Stepwise editing of a nanobody against a GxxExxY protein

The target was a GxxExxY protein from Candidatus Uhrbacteria.

Target sequence: MEELSNKADLSYEVVGACFEAYNEVGFGHREKIYYKAIAICLEKRGLTFIQQKRIPVFCHGKKVGDYLVDFLIGDQIILELKVGERFKLNDYKQLKSYLVSFNKPLGLLVRFGEDGVTYTRILPPIQTTPNS

Starting nanobody (VHH), numbered sequentially along the chain: QVQLQESGGGLVQAGGSLRLSCAASGNSISNYDVGWYRQAPGKERELVAGIDRFGVTSYADSVKGRFTISRDNAKNTVYLQMNSLKPEDTAVYYCAVFGEYRGKKPGPYDYWGQGTQVTVSS

A model of the two together, with the target as the first chain:
Amino acid sequence: MEELSNKADLSYEVVGACFEAYNEVGFGHREKIYYKAIAICLEKRGLTFIQQKRIPVFCHGKKVGDYLVDFLIGDQIILELKVGERFKLNDYKQLKSYLVSFNKPLGLLVRFGEDGVTYTRILPPIQTTPNS
Amino acid sequence: QVQLQESGGGLVQAGGSLRLSCAASGNSISNYDVGWYRQAPGKERELVAGIDRFGVTSYADSVKGRFTISRDNAKNTVYLQMNSLKPEDTAVYYCAVFGEYRGKKPGPYDYWGQGTQVTVSS
Repeated sequence: MEELSNKADLSYEVVGACFEAYNEVGFGHREKIYYKAIAICLEKRGLTFIQQKRIPVFCHGKKVGDYLVDFLIGDQIILELKVGERFKLNDYKQLKSYLVSFNKPLGLLVRFGEDGVTYTRILPPIQTTPNS
Repeated sequence: QVQLQESGGGLVQAGGSLRLSCAASGNSISNYDVGWYRQAPGKERELVAGIDRFGVTSYADSVKGRFTISRDNAKNTVYLQMNSLKPEDTAVYYCAVFGEYRGKKPGPYDYWGQGTQVTVSS
């Protein structure tokens, strides 16, 4: 279950899949096209993942909405994709929040633009105990 | 490309203070997350303090309240103020930065310094 669970090795494979998807499809497509292309490239590399993982939000035990995570890969990496627009402060904060909520060690923000692929690694805040 | 140089390490008595500096060259690090790591002999490297590109800080419990990370983007430099030092803080301290990469092929997006020794004596 953890053959590809090393965070460093897995992150290189995920970034590779993103570049492969971008290079195969080219720039100028809607986000959902790239979303499917990335999924195909992840499968081709033998990686497991969940697309559009829901994060429910509750108020006094009642669900008030969901956030969607673009990809959860190998049960370790949360990937968020943007097309065209530069990352904003809220994109970073939101991904950090997802990492804490799901207790995941690594996030990747990936942007497909006309000039290529932009990506950055997002780390969760330093955690000192499993129960904090 | 970013090159990092740590400085400010040395020998200090327990209870003393040191200020580490991490000077960056080659590119601005204002859009980078920065971490200070340490590695004692025979132990794994551990993250002790971080400051993200928006100024939000975090600390390991072992240094919380004693260490303060800060950044000065005008000087392209990150600092670690270490107060109330203990012998168990003895280690090589490294700074690392994690930024954005843009291109048509995958490339590196983290950079590390060579480290500076901190030795805390009783």

All structures and binding outcomes described here were computational predictions, and none was measured experimentally.

Step 1 introduced D33Y in CDR1 and K105Y in CDR3, and predicted affinity decreased. Neither this variant nor the starting nanobody could be placed reliably on the target, so contacts offered no explanation. The starting design remained the reference, meaning the best design so far and the one on which the next edits were made.

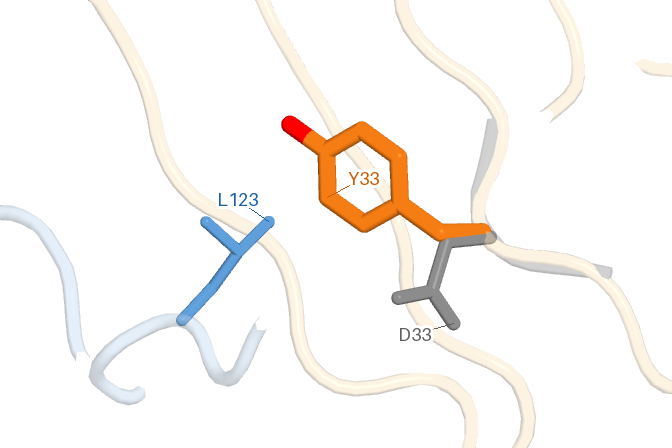
D33Y near target Leu123, with the old binder laid onto the new pose, the old side chain in gray, the new one in orange and the target residue in blue. In every panel, a dashed line is a polar contact in that particular model; the description keeps to bonds found in a majority of the models.

Step 2 combined F98W and D110Y in CDR3, and the variant was expected to be a far stronger binder. A well-defined complex emerged, in which binder Trp98 lay against target Arg121 and Leu123, while binder Tyr110 both touched and hydrogen-bonded to the same arginine. Broad aromatic rings suit the flat guanidinium group of arginine and the hydrocarbon surface of leucine, although this step alone could not apportion the gain. Both edits were carried forward.

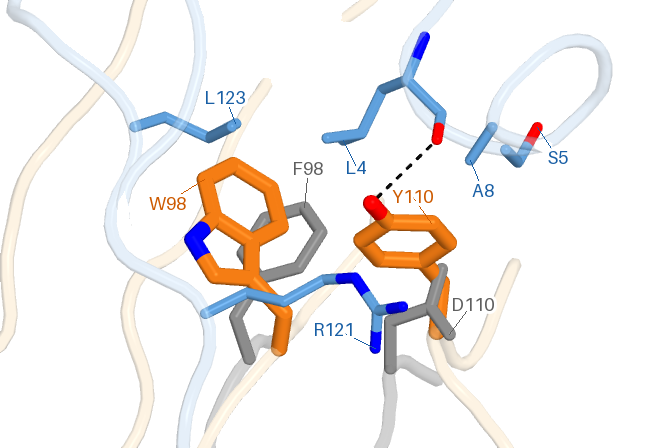
F98W and D110Y with target Leu4, Ser5, Ala8, Arg121 and Leu123.

In step 3, R53K in CDR2 and P106W in CDR3 together decreased predicted affinity. In the reference, binder Arg53 rested on target Tyr92 and hydrogen-bonded to Thr120, and binder Pro106 sat against the target's helical Val15 and Phe19. The variant's placement was uncertain. Lysine may have lacked the reach of arginine, or tryptophan may have been too large for the proline's site. Neither edit was kept.

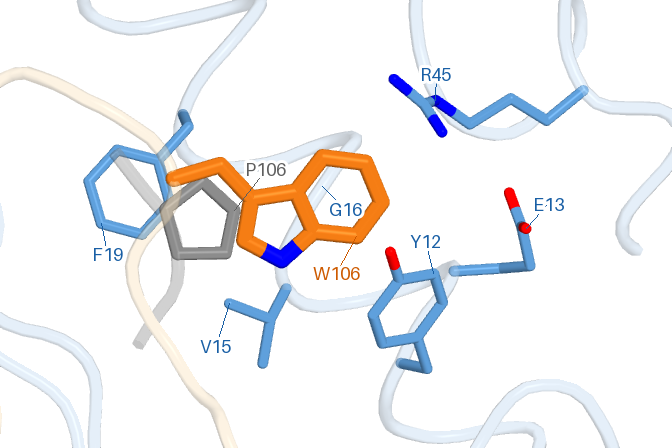
P106W beside target residues including Tyr12, Val15 and Phe19.

Step 4 was the single reversion W98F, and predicted affinity decreased sharply. The complex lost its defined arrangement even though binder Tyr110 was still present, which showed that the reference depended on Trp98. Phenylalanine probably covered target Arg121 and Leu123 less fully than the larger indole, and its ring has no hydrogen-bond donor. Trp98 was retained.

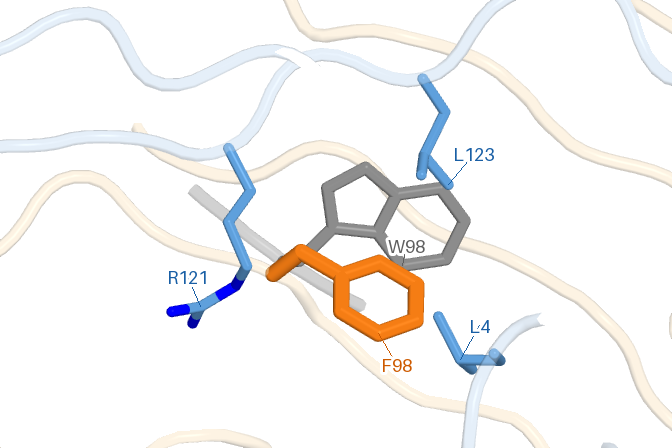
W98F with target Leu4, Arg121 and Leu123.

Step 5 made W98E at the same position, giving what was expected to be a much weaker binder. Glutamate could in principle have paired with target Arg121, but no dependable binding mode was found. This patch appeared to need broad ring packing more than an opposite charge, and the reference stood.

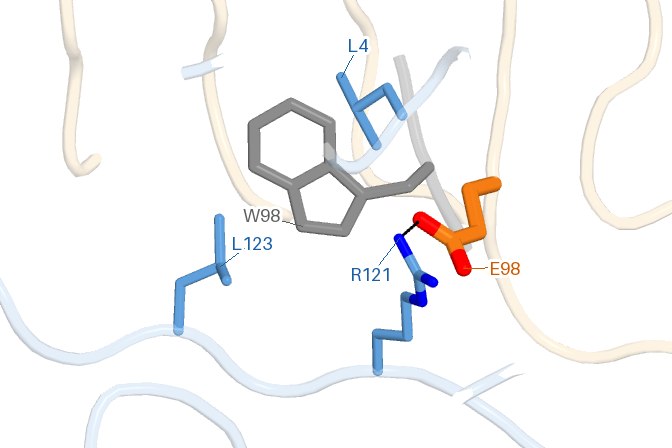
W98E with target Leu4, Arg121 and Leu123.

With D52V in CDR2 and R102Q in CDR3, step 6 produced a large decrease in predicted affinity. Binder Asp52 had formed a salt bridge with target Lys96. Binder Arg102 had formed another with target Asp115 and hydrogen-bonded to Thr118, while lying near the target's positively charged Arg111. The variant could make neither salt bridge and had no reliable placement. Either loss might have been responsible, and the pair was discarded.

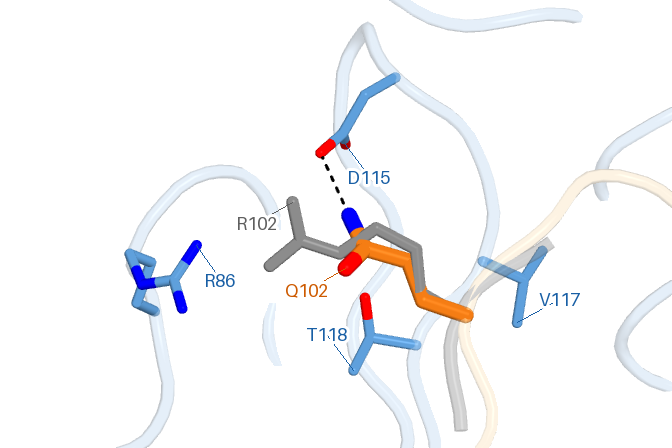
R102Q with target Arg86, Asp115, Val117 and Thr118.

Step 7 changed neighbouring CDR2 residues through D52G and R53D, and the result was expected to be a far weaker binder. Its position on the target was unresolved. The edits removed the acidic partner of target Lys96 and replaced the long arginine that had reached target Tyr92 and Thr120 with a short acid, plausibly undoing much of this loop's hold. The reference was unchanged.

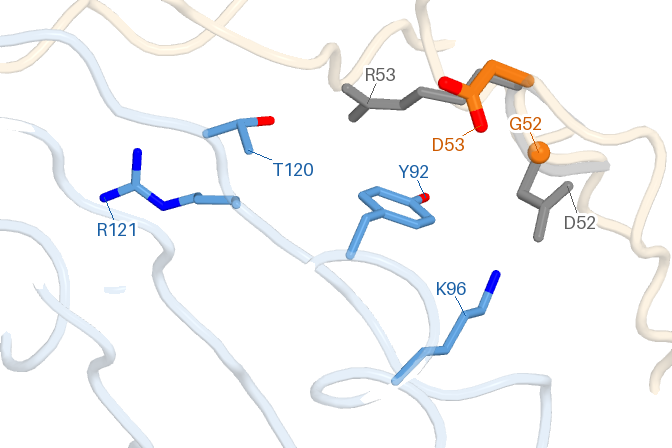
D52G and R53D, with the variant laid onto the earlier design's pose, near target Tyr92, Lys96, Thr120 and Arg121.

Step 8, Y110W in CDR3, left predicted affinity about the same. The tryptophan lost the tyrosine's hydrogen bond to target Arg121 but still lay against that residue and also reached Leu123. Elsewhere, binder Arg53 and Glu100 gained hydrogen bonds to target Tyr92, as did binder Asp61 to target Thr128. These exchanges brought no clear net benefit, so Tyr110 stayed.

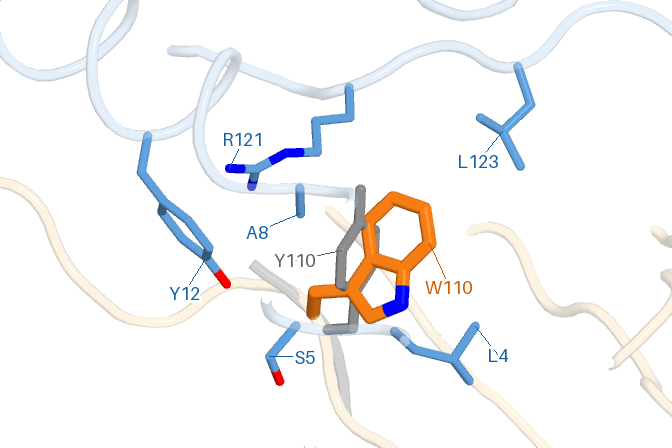
Y110W among target residues including Leu4, Tyr12, Arg121 and Leu123.

Step 9 paired D33S in CDR1 with Y110H in CDR3, and predicted affinity decreased greatly. Binder Asp33 had hydrogen-bonded to target Tyr92, and binder Tyr110 had engaged target Arg121. The shorter replacements may have fallen short of these partners, but without a trustworthy model of the variant complex, the cause remained open. Both edits were dropped.

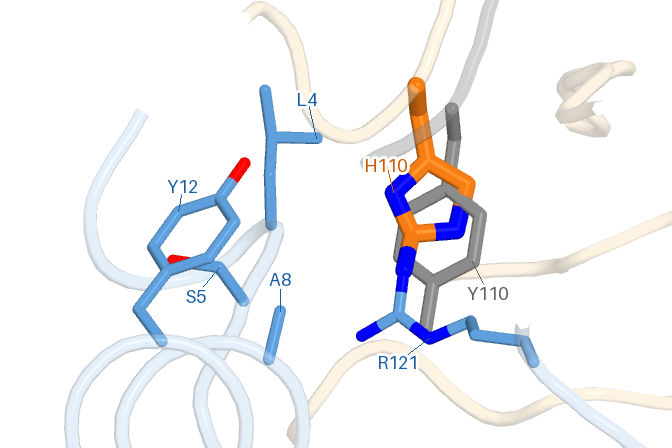
Y110H with target Leu4, Ser5, Ala8, Tyr12 and Arg121.

In step 10, R102Q was made alone, and the variant was expected to be a stronger binder. Binder Gln102 gave up the salt bridge to target Asp115, hydrogen-bonded to that residue's backbone instead, and rested against Thr118. A neutral amide probably helped by keeping a polar contact while relieving repulsion from target Arg111. The result also pointed to D52V as the likely source of the loss in step 6. R102Q joined the reference.

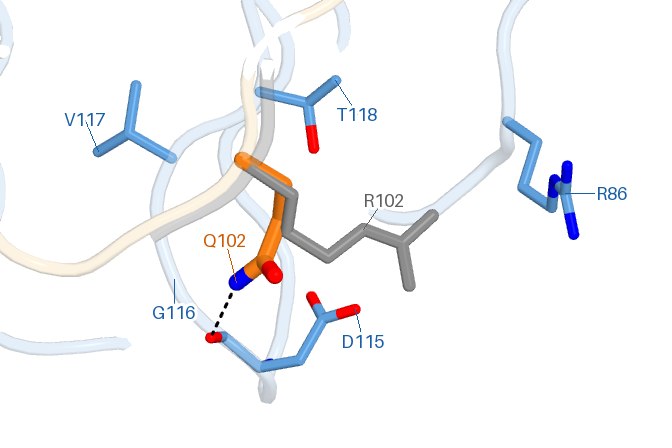
R102Q with target Arg86, Asp115, Gly116, Val117 and Thr118.

Step 11 introduced P108A and Y109R in CDR3, and predicted affinity increased. Binder residue 108 only grazed the target before and after the edit. Binder Tyr109 had lain against target Tyr119 and Arg121, whereas Arg109 made no persistent contact, and binder Tyr110 also lost its packing against target Arg121. The contacts therefore did not explain the gain, and neither edit could be credited separately. Both were carried forward.

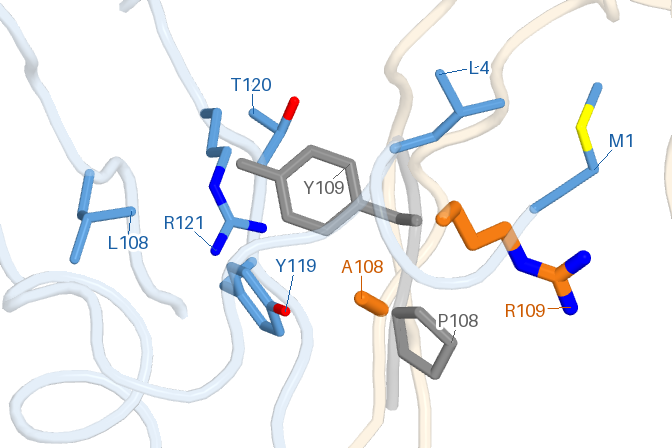
P108A and Y109R near target residues including Tyr119, Thr120 and Arg121.

The CDR3 edits of step 12, G99N and Y101D, were expected to make a much weaker binder. In the reference, the backbone of binder Gly99 hydrogen-bonded to target Thr120. Binder Tyr101 formed a main-chain hydrogen bond with target Tyr119 and set its ring against target Phe19 and Tyr119. The variant could not be positioned with confidence, perhaps through crowding at position 99, a charge placed against aromatic residues, or both. It was not kept.

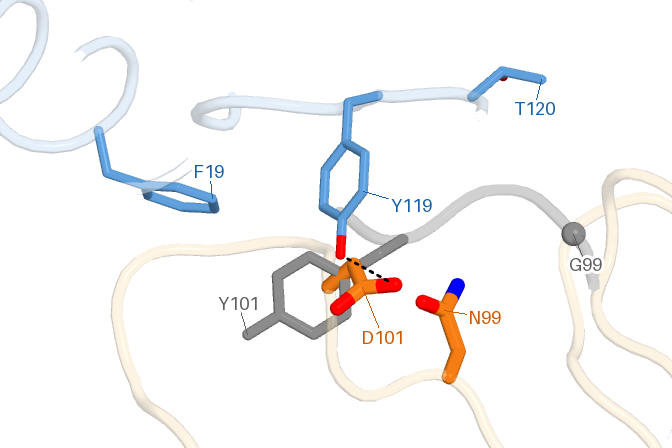
G99N and Y101D with target Phe19, Tyr119 and Thr120.

Step 13 combined Y59E in CDR2 with Y101N in CDR3, and predicted affinity decreased steeply. Binder residue 59 merely brushed target Ile126 in either form. Binder Asn101 kept the main-chain bond and packing with target Tyr119 but no longer reached Phe19. Among other rearrangements, binder Glu100 lost its packing against target Thr120. Loss of the ring against Phe19 was a plausible cause, though an effect of Y59E could not be excluded. The reference stood.

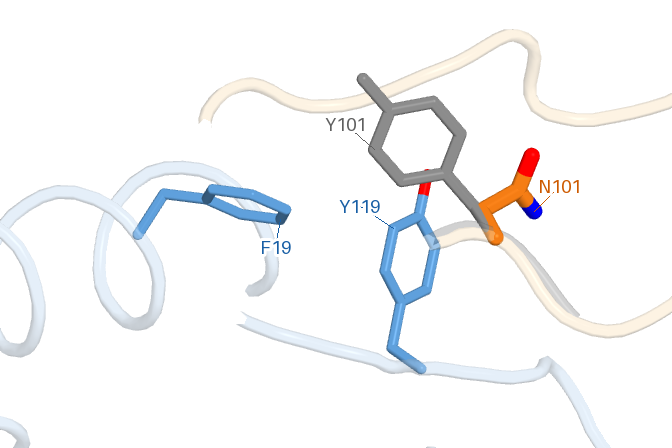
Y101N with target Phe19 and Tyr119.

After the single CDR3 edit G99R in step 14, the nanobody was expected to be a far weaker binder. The backbone hydrogen bond to target Thr120 disappeared, the arginine made only glancing contact, and the binder shifted. Binder Leu47 and Ser58 exchanged their contacts with target Ile126 for ones with Leu123 and Pro124, respectively, and binder Arg53 lost its packing against target Tyr92. The close approach at position 99 apparently left no room for a large side chain, and glycine was retained.

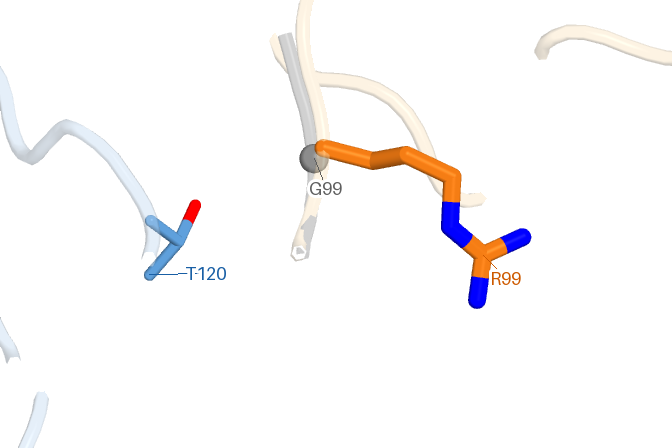
G99R beside target Thr120.

Step 15 made G50L in CDR2, which increased predicted affinity. Glycine had scarcely reached target Ile126, whereas leucine packed against it, probably filling a gap beside this hydrophobic side chain. Binder Asp61 also gained a hydrogen bond to the backbone of target Thr129, and binder Tyr110 settled against target Tyr12 and Arg121. This variant became the reference.

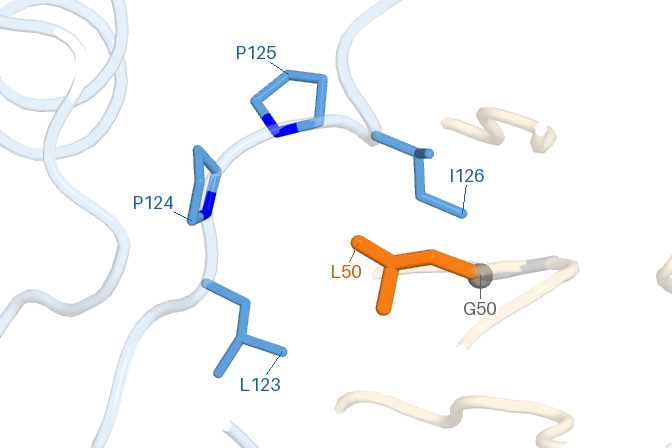
G50L with target Leu123, Pro124, Pro125 and Ile126.

Step 16 restored a starting residue through Y110D, with little change in predicted affinity. Binder Tyr110 had contacted target Leu4, Tyr12 and Arg121, with a hydrogen bond to Tyr12. Aspartate kept only Arg121 as a partner but formed a salt bridge with it, while binder Trp112 lost its packing against target Glu3. Charge pairing seemed to offset the lost contacts, consistent with F98W having supplied most of the gain in step 2. The reference kept Tyr110.

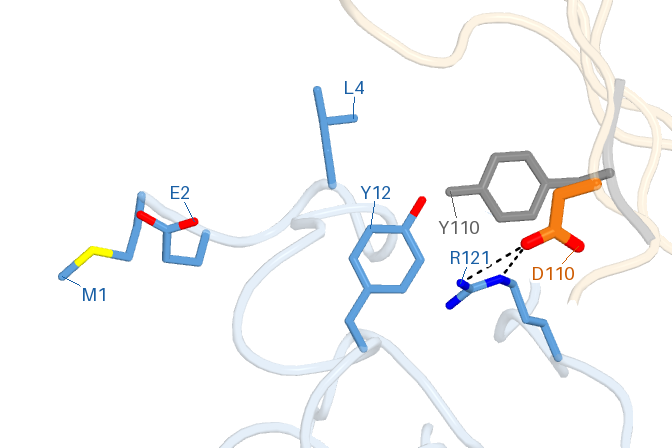
Y110D with target Met1, Glu2, Leu4, Tyr12 and Arg121.

Step 17 introduced A96Y and Y101F in CDR3, and the variant was expected to bind about as strongly as the reference. Binder Phe101 preserved the packing against target Phe19 and Tyr119 and the main-chain bond, suggesting that the tyrosine hydroxyl was dispensable. Binder residue 96, previously in marginal contact with target Leu4, now hydrogen-bonded to Arg121. However, binder Gly99 lost its bond to target Thr120, and binder Tyr110 its packing against target Tyr12. Neither edit was adopted.

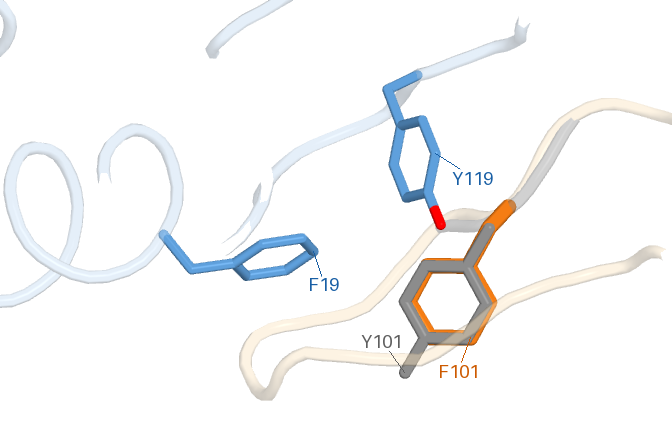
Y101F with target Phe19 and Tyr119.

The best design overall was the reference from step 15, carrying G50L, F98W, R102Q, P108A, Y109R and D110Y. It had a confidently modelled interface and was expected to be a far stronger binder than the starting nanobody.

Final sequence: QVQLQESGGGLVQAGGSLRLSCAASGNSISNYDVGWYRQAPGKERELVALIDRFGVTSYADSVKGRFTISRDNAKNTVYLQMNSLKPEDTAVYYCAVWGEYQGKKPGARYYWGQGTQVTVSS

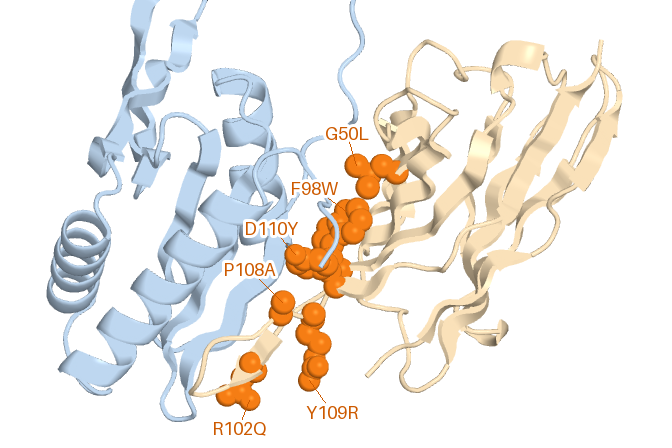
The whole final complex, with the target in pale blue, the binder in pale orange and the side chains that differ from the start as orange spheres.

Taken together, the predictions favored a binder whose CDR3 ran along the target strand from Val117 to Arg121, held by backbone hydrogen bonds from binder Gly99, Tyr101 and Gly103. The clearest preference was for tryptophan at binder position 98, against target Leu4, Arg121 and Leu123. Single edits also supported glycine at 99, neutral glutamine at 102 near target Asp115, and hydrophobic leucine at 50 against target Ile126. Paired edits suggested, less directly, an aromatic ring at 101 for target Phe19, an acid at 52 for target Lys96, and arginine at 53 for target Tyr92 and Thr120. Binder Ala108 and Arg109 were favored as a pair for unclear reasons, while position 110 accepted tyrosine, tryptophan or aspartate. The binder's framework residues Tyr37, Arg45 and Trp112 contacted the target's N-terminus but were never varied. The predictions argued against a smaller ring or an acid at 98, bulk at 99 and a positive charge at 102 and, more tentatively, against small polar residues at 101 or removal of the Asp52 salt bridge.